Q: What is the target?

A: The protein component of ribonuclease P, the enzyme that trims precursor tRNA, from a Gammaproteobacteria bacterium. The site combines an exposed strand edge, neighbouring helices and loops, and a hydrophobic patch flanked by basic residues.

Q: The target sequence is: MLTGRFTRQQRLTQASDFQNVFANPCVKQGDASMLLLGKKNNQETARLGLAVAKKQLKLAVSRNRFKRLTRESFRQHLNVIKGFDIVVVARSGALRKTNQELLELLSKNWHILSKKCEN

The starting binder, a 67-residue minibinder, is: QSWRELAEEFIRKYGNTPEFADEIRRYPSIILAGVDPVVDSDAFSGRLKMIFLLFLREKGEMEIDFQ

Folding the sequences together gives this model.
Amino acid sequence: MLTGRFTRQQRLTQASDFQNVFANPCVKQGDASMLLLGKKNNQETARLGLAVAKKQLKLAVSRNRFKRLTRESFRQHLNVIKGFDIVVVARSGALRKTNQELLELLSKNWHILSKKCEN
Amino acid sequence: QSWRELAEEFIRKYGNTPEFADEIRRYPSIILAGVDPVVDSDAFSGRLKMIFLLFLREKGEMEIDFQ
Repeated sequence: MLTGRFTRQQRLTQASDFQNVFANPCVKQGDASMLLLGKKNNQETARLGLAVAKKQLKLAVSRNRFKRLTRESFRQHLNVIKGFDIVVVARSGALRKTNQELLELLSKNWHILSKKCEN
Repeated sequence: QSWRELAEEFIRKYGNTPEFADEIRRYPSIILAGVDPVVDSDAFSGRLKMIFLLFLREKGEMEIDFQ
């Protein structure tokens, strides 16, 4: 009962959070490998959403790799991006990048996102 | 399998709902053309984009995770 209630309520809350980022982002940043949408959340924390379509990354191992690298990079950059809600969307260009190349791209994109959203 | 087929099914499911009918009616060419609403269009509201993403997740075409 409580699990089902929290699951439905959390889905709607999470959908509203994604809606806010999609509707009025302060920054869109990306390339053929990924797209980042960011918006200030007026809190001391950062929040991450991941959207990974099978049309972009066909194999489950590829989708899981993208998610793992993105989560790890997110944790390493909390100081840079605290106060932001960020949605990261995977794109097929990620298949042509090494782990190090993706991590470097993510690092660059976090810093760009925080600078563009400052005003 | 194709964005157009998924878009047509989405329109059948949500196109007459009070929440989305006006918005779907305003932008049918974008939806039916199979344009990726997340990366390719600003025409959709954030709420409609998210419902479309949740629809794709239910169809096994999109994975959405929150931290």

How do they meet?

A: The binder's E61 to D65 segment pairs, backbone to backbone, with the target's L50, V52 and K54, while the binder's fourth and fifth helices cover the area around target F18 and F22. All structures and binding effects here are computed, and none is measured. Each variant is compared with the baseline, the best design up to that point.

Q: Give a predicted verdict on S29D: tighter, looser, or same binding?

A: Much tighter. Position 29, in the binder's third helix, has no steady contact with the target as either serine or aspartate. Elsewhere, binder D36 gains a salt bridge to target R91, and binder V39 meets target F22. The effect seems indirect, perhaps a shift in pose or added attraction to a basic surface. S29D joins the baseline.

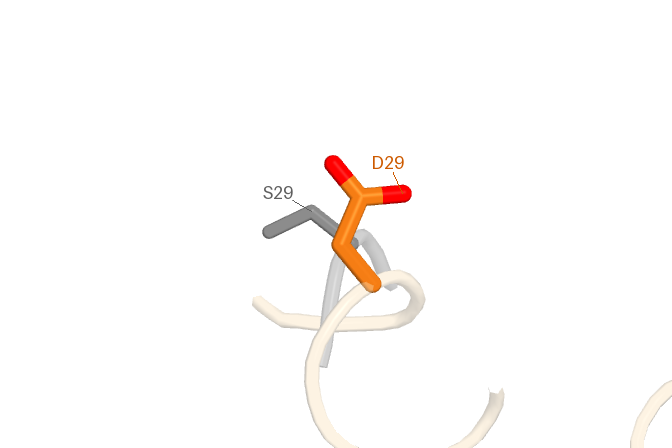
S29D, with the old binder overlaid on the new pose, the old side chain gray and the new one orange; target residues, blue in these close-ups, are too distant to appear. The close-ups each come from a single predicted structure, whose polar contacts are dashed; only those that persist from model to model count as bonds in the text.

Q: In what direction, if any, would M50Y, E63L and D65H move predicted binding?

A: Sharply downward. On the binder's strand, L63 and H65 keep their backbone hydrogen bonds but give up the salt bridges to target R63, K67 and R71. In the fifth helix, Y50 loses methionine's contact with target A15 and F18. Lost charge pairing and a poorer hydrophobic fit could each contribute.

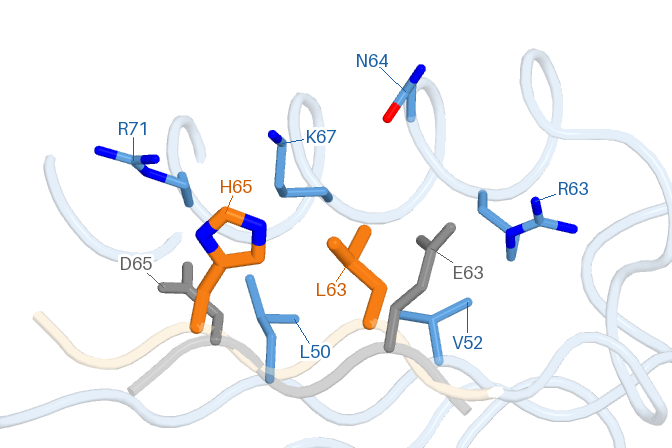
D65H and E63L with target L50, V52, R63, K67 and R71.

Q: Tag the prediction for D36Q, V39T and I64E together: better, worse, or tie.

A: Far worse. Binder D36 pairs with target R91 in the baseline, while binder V39 and I64 rest against target F22 and F18. The variant cannot be placed on the target with confidence, so its contacts are unknown and no single mutation can be blamed.

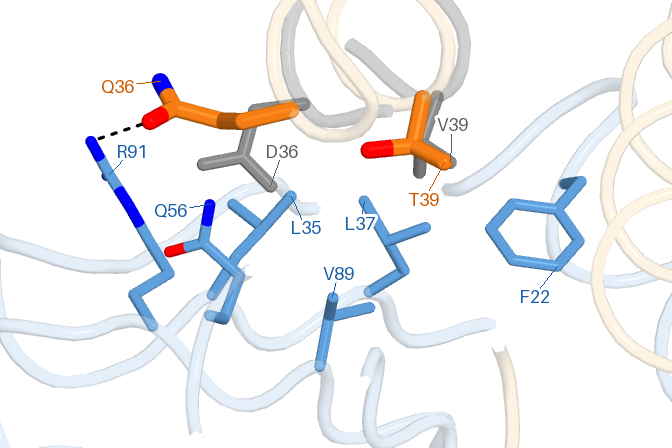
D36Q and V39T with target F22, L35, L37 and R91.

Q: Describe the change in predicted affinity from L6I, D40W and I51T.

A: It rises. In the binder's fourth helix, W40 gives up aspartate's salt bridge to target K28 but keeps the backbone hydrogen bond, and spreads over target K28, Q29, G30 and L35. Binder D36 also gains a hydrogen bond to target Q56. The broad indole ring is a plausible cause, since positions 6 and 51 make no steady target contact, but it is not tested alone. All three mutations enter the baseline.

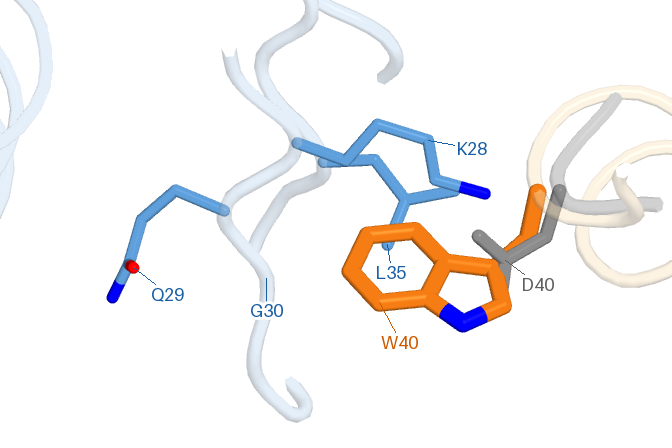
D40W with target K28, Q29, G30 and L35.

Q: Would the binder be expected to bind better or worse after G46V?

A: Much worse. G46, in the binder's fifth helix, only grazes target Q19, F22 and A23. Valine presses against F22 and A23, while binder D36 loses its links to target Q56 and R91. Glycine probably allows a close approach that a branched side chain disturbs, so added contact need not help.

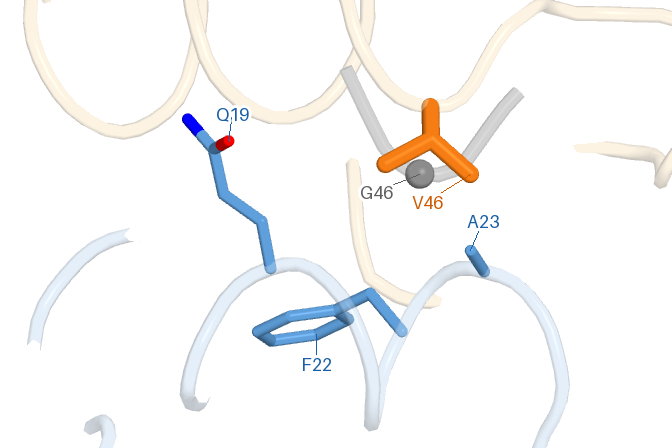
G46V with target Q19, F22 and A23.

Q: Does the L54T variant retain less predicted affinity than the baseline?

A: Yes, far less. L54, in the same binder helix, just brushes target A15, and threonine makes no steady contact. Binder D36 again lets go of target Q56 and R91. So small a direct contact hardly explains the drop; leucine may support the binder's own fold, and threonine is less suited to helices.

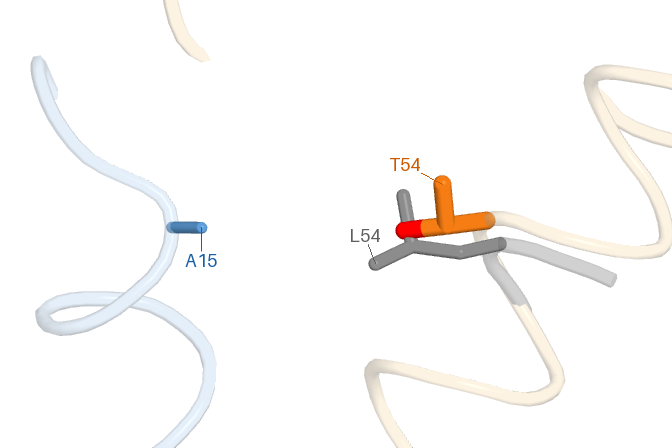
L54T with target A15.

Q: What is the predicted verdict on D36N, E63D and F66W: tighter, looser, or the same?

A: Looser. Neutral N36 loses the links to target R91 and Q56. The shorter D63 keeps its salt bridges to target R63 and K67. In the binder's tail, W66 still touches target Q14 and F18 but leaves T13 and A15. The missing charge or the bulkier ring may be responsible.

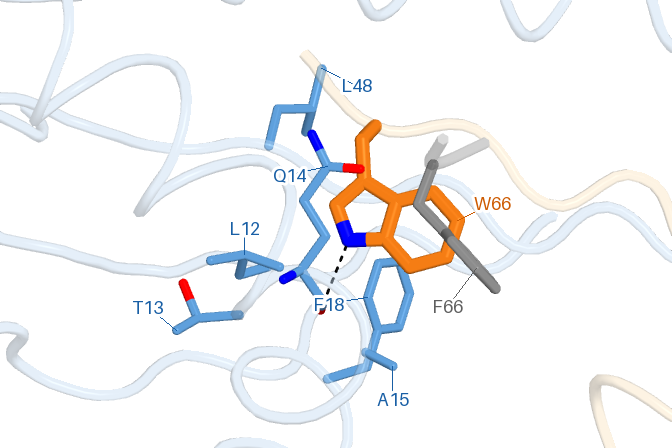
F66W with target T13, Q14, A15 and F18.

Q: Which way, if any, would I64D move predicted binding?

A: It stays about level. On the binder's strand, isoleucine touches target F18, whereas aspartate only skims target L50. Binder D65 loses its salt bridge to target K67, but binder Q67 gains a backbone hydrogen bond with target T13. Either these changes offset each other or the isoleucine contributes little. The baseline keeps I64.

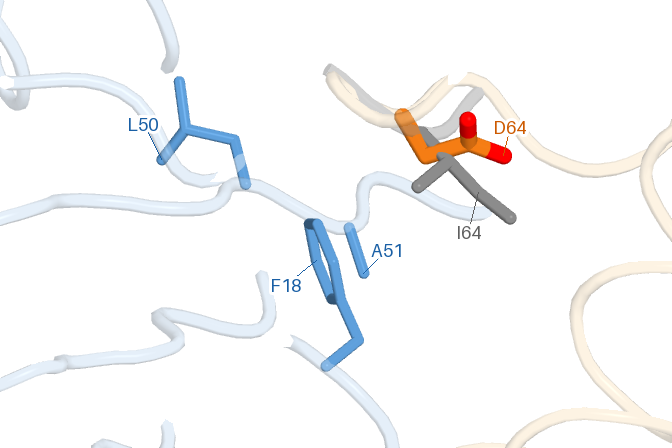
I64D with target F18, L50 and A51.

Q: Is W3S predicted to be better, worse, or a tie?

A: Roughly a tie. W3, in the binder's first helix, lies against target K55. Serine keeps that contact and adds a hydrogen bond to it, suggesting that a large ring is unnecessary here. The mutation is not carried forward.

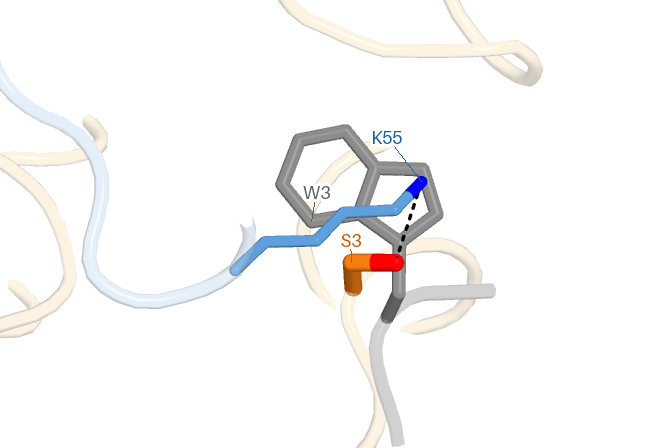
W3S with target K55.

Q: What happens to predicted affinity with D42E, G46Y and F66Y?

A: It falls steeply. In a binder loop, E42 preserves the salt bridge to target K28. Y46 reaches target F22, A23 and P25 and hydrogen-bonds to K28, while Y66 loses target T13. Binder D36 parts from target Q56 and R91. The resemblance to G46V points toward crowding at position 46, though the other mutations may share the cost.

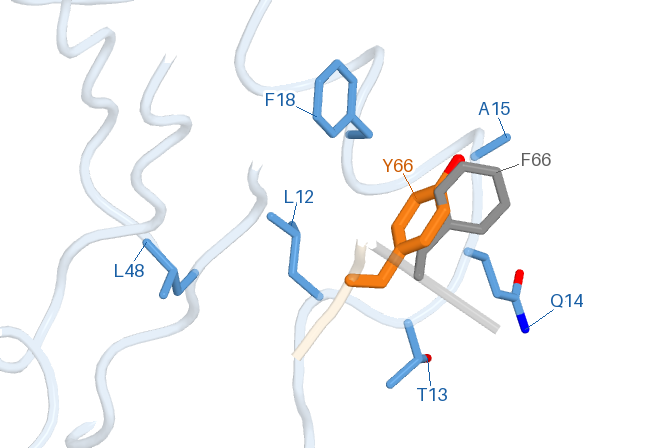
F66Y with target T13, Q14, A15 and F18.

Q: Should we expect better or worse binding after W3E, G46N and M50T?

A: Considerably worse. E3 forms a salt bridge with target K55, and N46 only grazes target F22. Where the binder's M50 spans target A15, F18, Q19 and F22, threonine touches Q19 alone. A short polar side chain probably leaves that hydrophobic patch poorly covered, although the loss of glycine may matter too.

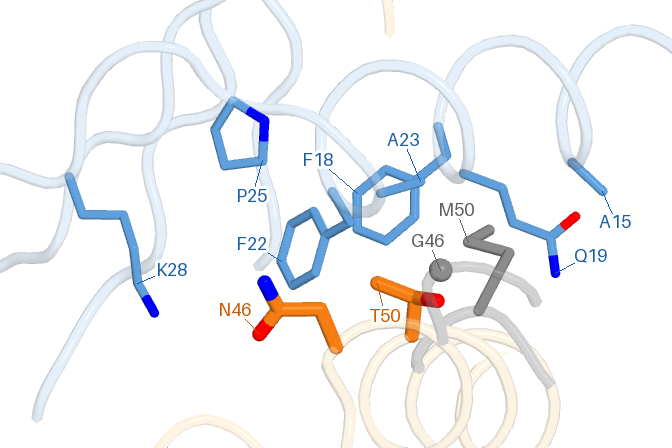
M50T and G46N with target A15, F18, Q19, F22 and A23.

Q: Does the variant with G46N, E61R and F66Y retain less modelled affinity than the baseline?

A: Yes, much less. N46 now touches target A23 and hydrogen-bonds to its backbone. R61 keeps the backbone pairing with target K54, but puts positive charge near a lysine. Y66 again loses target T13, and the salt bridge from binder D36 to target R91 disappears. Crowding and repulsion are both possible explanations.

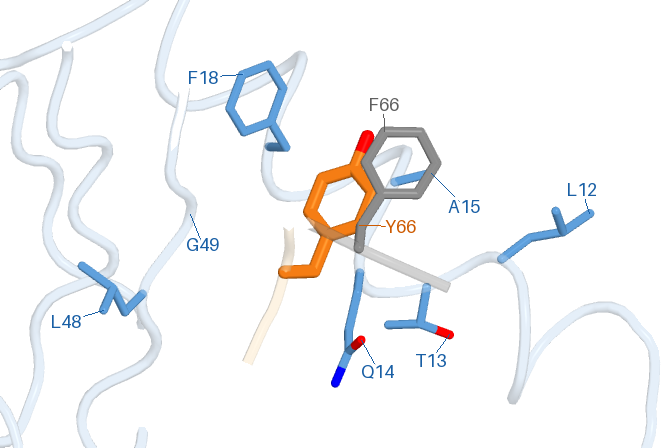
F66Y with target T13, Q14, A15, F18 and G49.

Q: Give a predicted verdict on V39I, K49N and D65N: tighter, looser, or unchanged?

A: Far looser. I39 shifts from target F22 toward L35, still touching L37, and N49 stays against F22 as the lysine does. N65 keeps its backbone pairing with target L50 but trades salt bridges to target K67 and R71 for a hydrogen bond to K67. Asparagine has nearly the shape of aspartate, so the lost charge is a reasonable suspect among the three mutations.

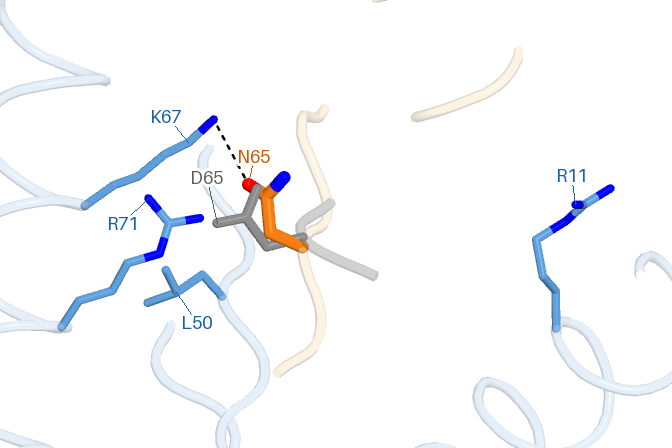
D65N with target L50, K67 and R71.

Q: In what direction, if any, would D42E alone move predicted binding?

A: It stays essentially put. Either acid forms the salt bridge to target K28, so this binder loop appears to tolerate the extra length. That suggests the earlier drop with G46Y and F66Y comes from one or both tyrosines. D42 remains in the baseline.

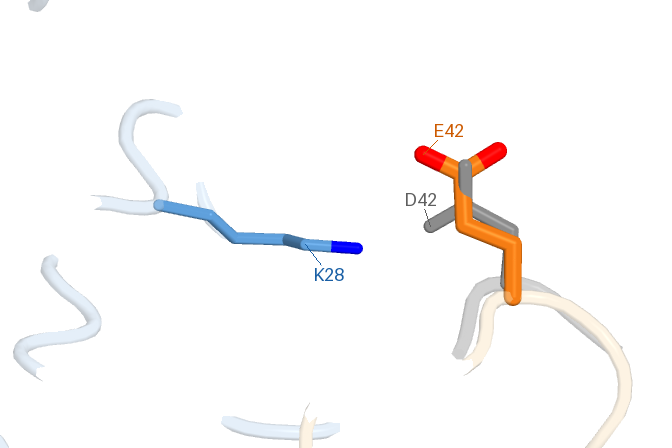
D42E with target K28.

Q: Tag the prediction for F66H: better, worse, or tie.

A: Far worse. The binder's F66 nestles among target T13, Q14, A15 and F18. Histidine sits instead by target R11 and T13, and binder D36 loses target Q56 and R91. The smaller, more polar ring probably anchors the tail less well. Tyrosine and tryptophan also cover less of the original patch, though neither is tested alone.

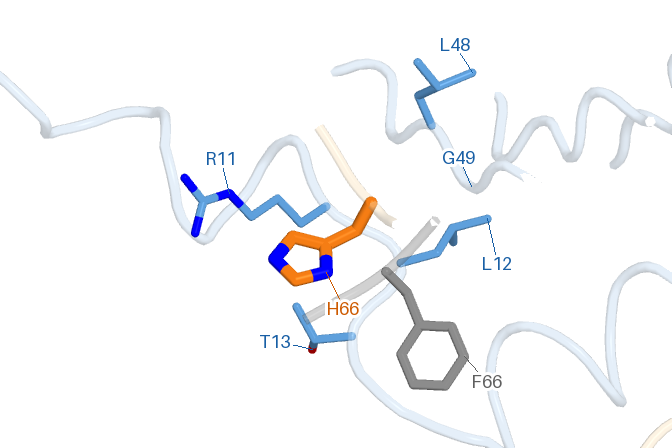
F66H with target R11, L12 and T13, the old binder overlaid on the new pose.

Q: How does predicted affinity change with G46N, E61A and E63R?

A: It drops heavily. No reliable bound arrangement emerges, so new contacts cannot be described. The binder's E63 normally pairs with target R63 and K67, and an arginine there would face like charges. Repulsion is plausible, but the variant also removes the acid near target K54 and the glycine by target A23.

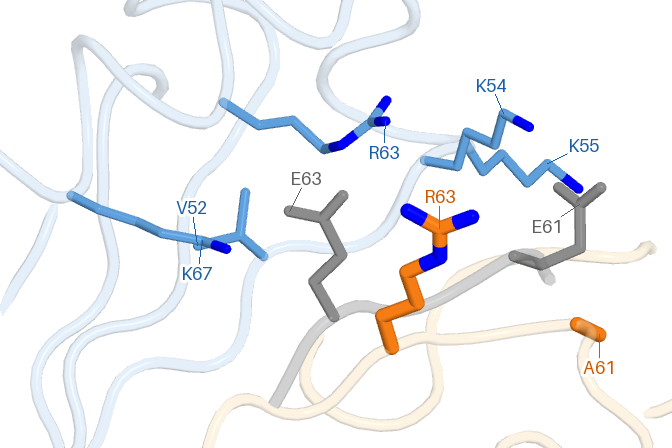
E63R and E61A with target V52, K54, R63 and K67.

Q: Is the binder predicted to bind better or worse after E61R, E63L and D65E?

A: Much worse. The backbone pairing survives at all three positions, and E65 keeps the salt bridges to target K67 and R71. L63 touches target V52 and K67 but cannot pair with a charge, and R61 adds a positive one near target K54. Backbone pairing apparently cannot make up for a less acidic strand.

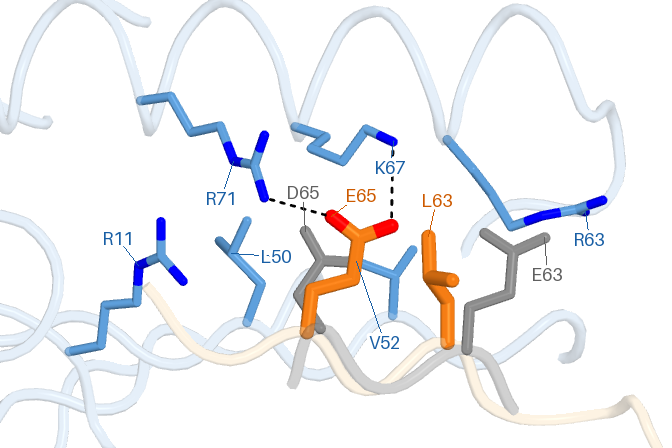
D65E and E63L with target L50, V52, R63, K67 and R71.

Q: Which design is best overall?

A: The one carrying L6I, S29D, D40W and I51T. It is predicted to bind far better than the starting binder, with a confidently modelled interface.

Its sequence is: QSWREIAEEFIRKYGNTPEFADEIRRYPDIILAGVDPVVWSDAFSGRLKMTFLLFLREKGEMEIDFQ

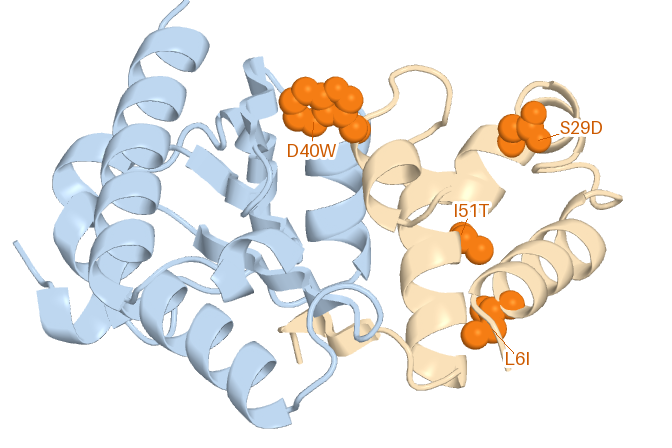
The final complex, with the target pale blue, the binder pale orange and the side chains that differ from the start as orange spheres.

Q: What does this target want from a binder?

A: The predictions favor a strand that pairs with target L50, V52 and K54 and offers acids at binder positions 63 and 65 to target R63, K67 and R71. They also favor binder D36 facing target R91, an acid at 42 facing target K28, and D29, which seems to help indirectly.

For nonpolar cover, they favor binder M50 and F66 around target A15 and F18, with binder V39 and L53 against target F22 and binder M62 along the target's strand. Binder W40 over target K28 to G30 and L35 looks useful, although its gain comes together with L6I and I51T. Binder positions 3 and 64 each tolerate a very different side chain.

The clearest things to avoid are valine in place of binder G46, threonine at 54 and histidine at 66, each a large predicted loss on its own. Evidence from combined mutations also argues against other side chains at 46, replacing M50, and neutralizing or reversing the acids that face this basic surface.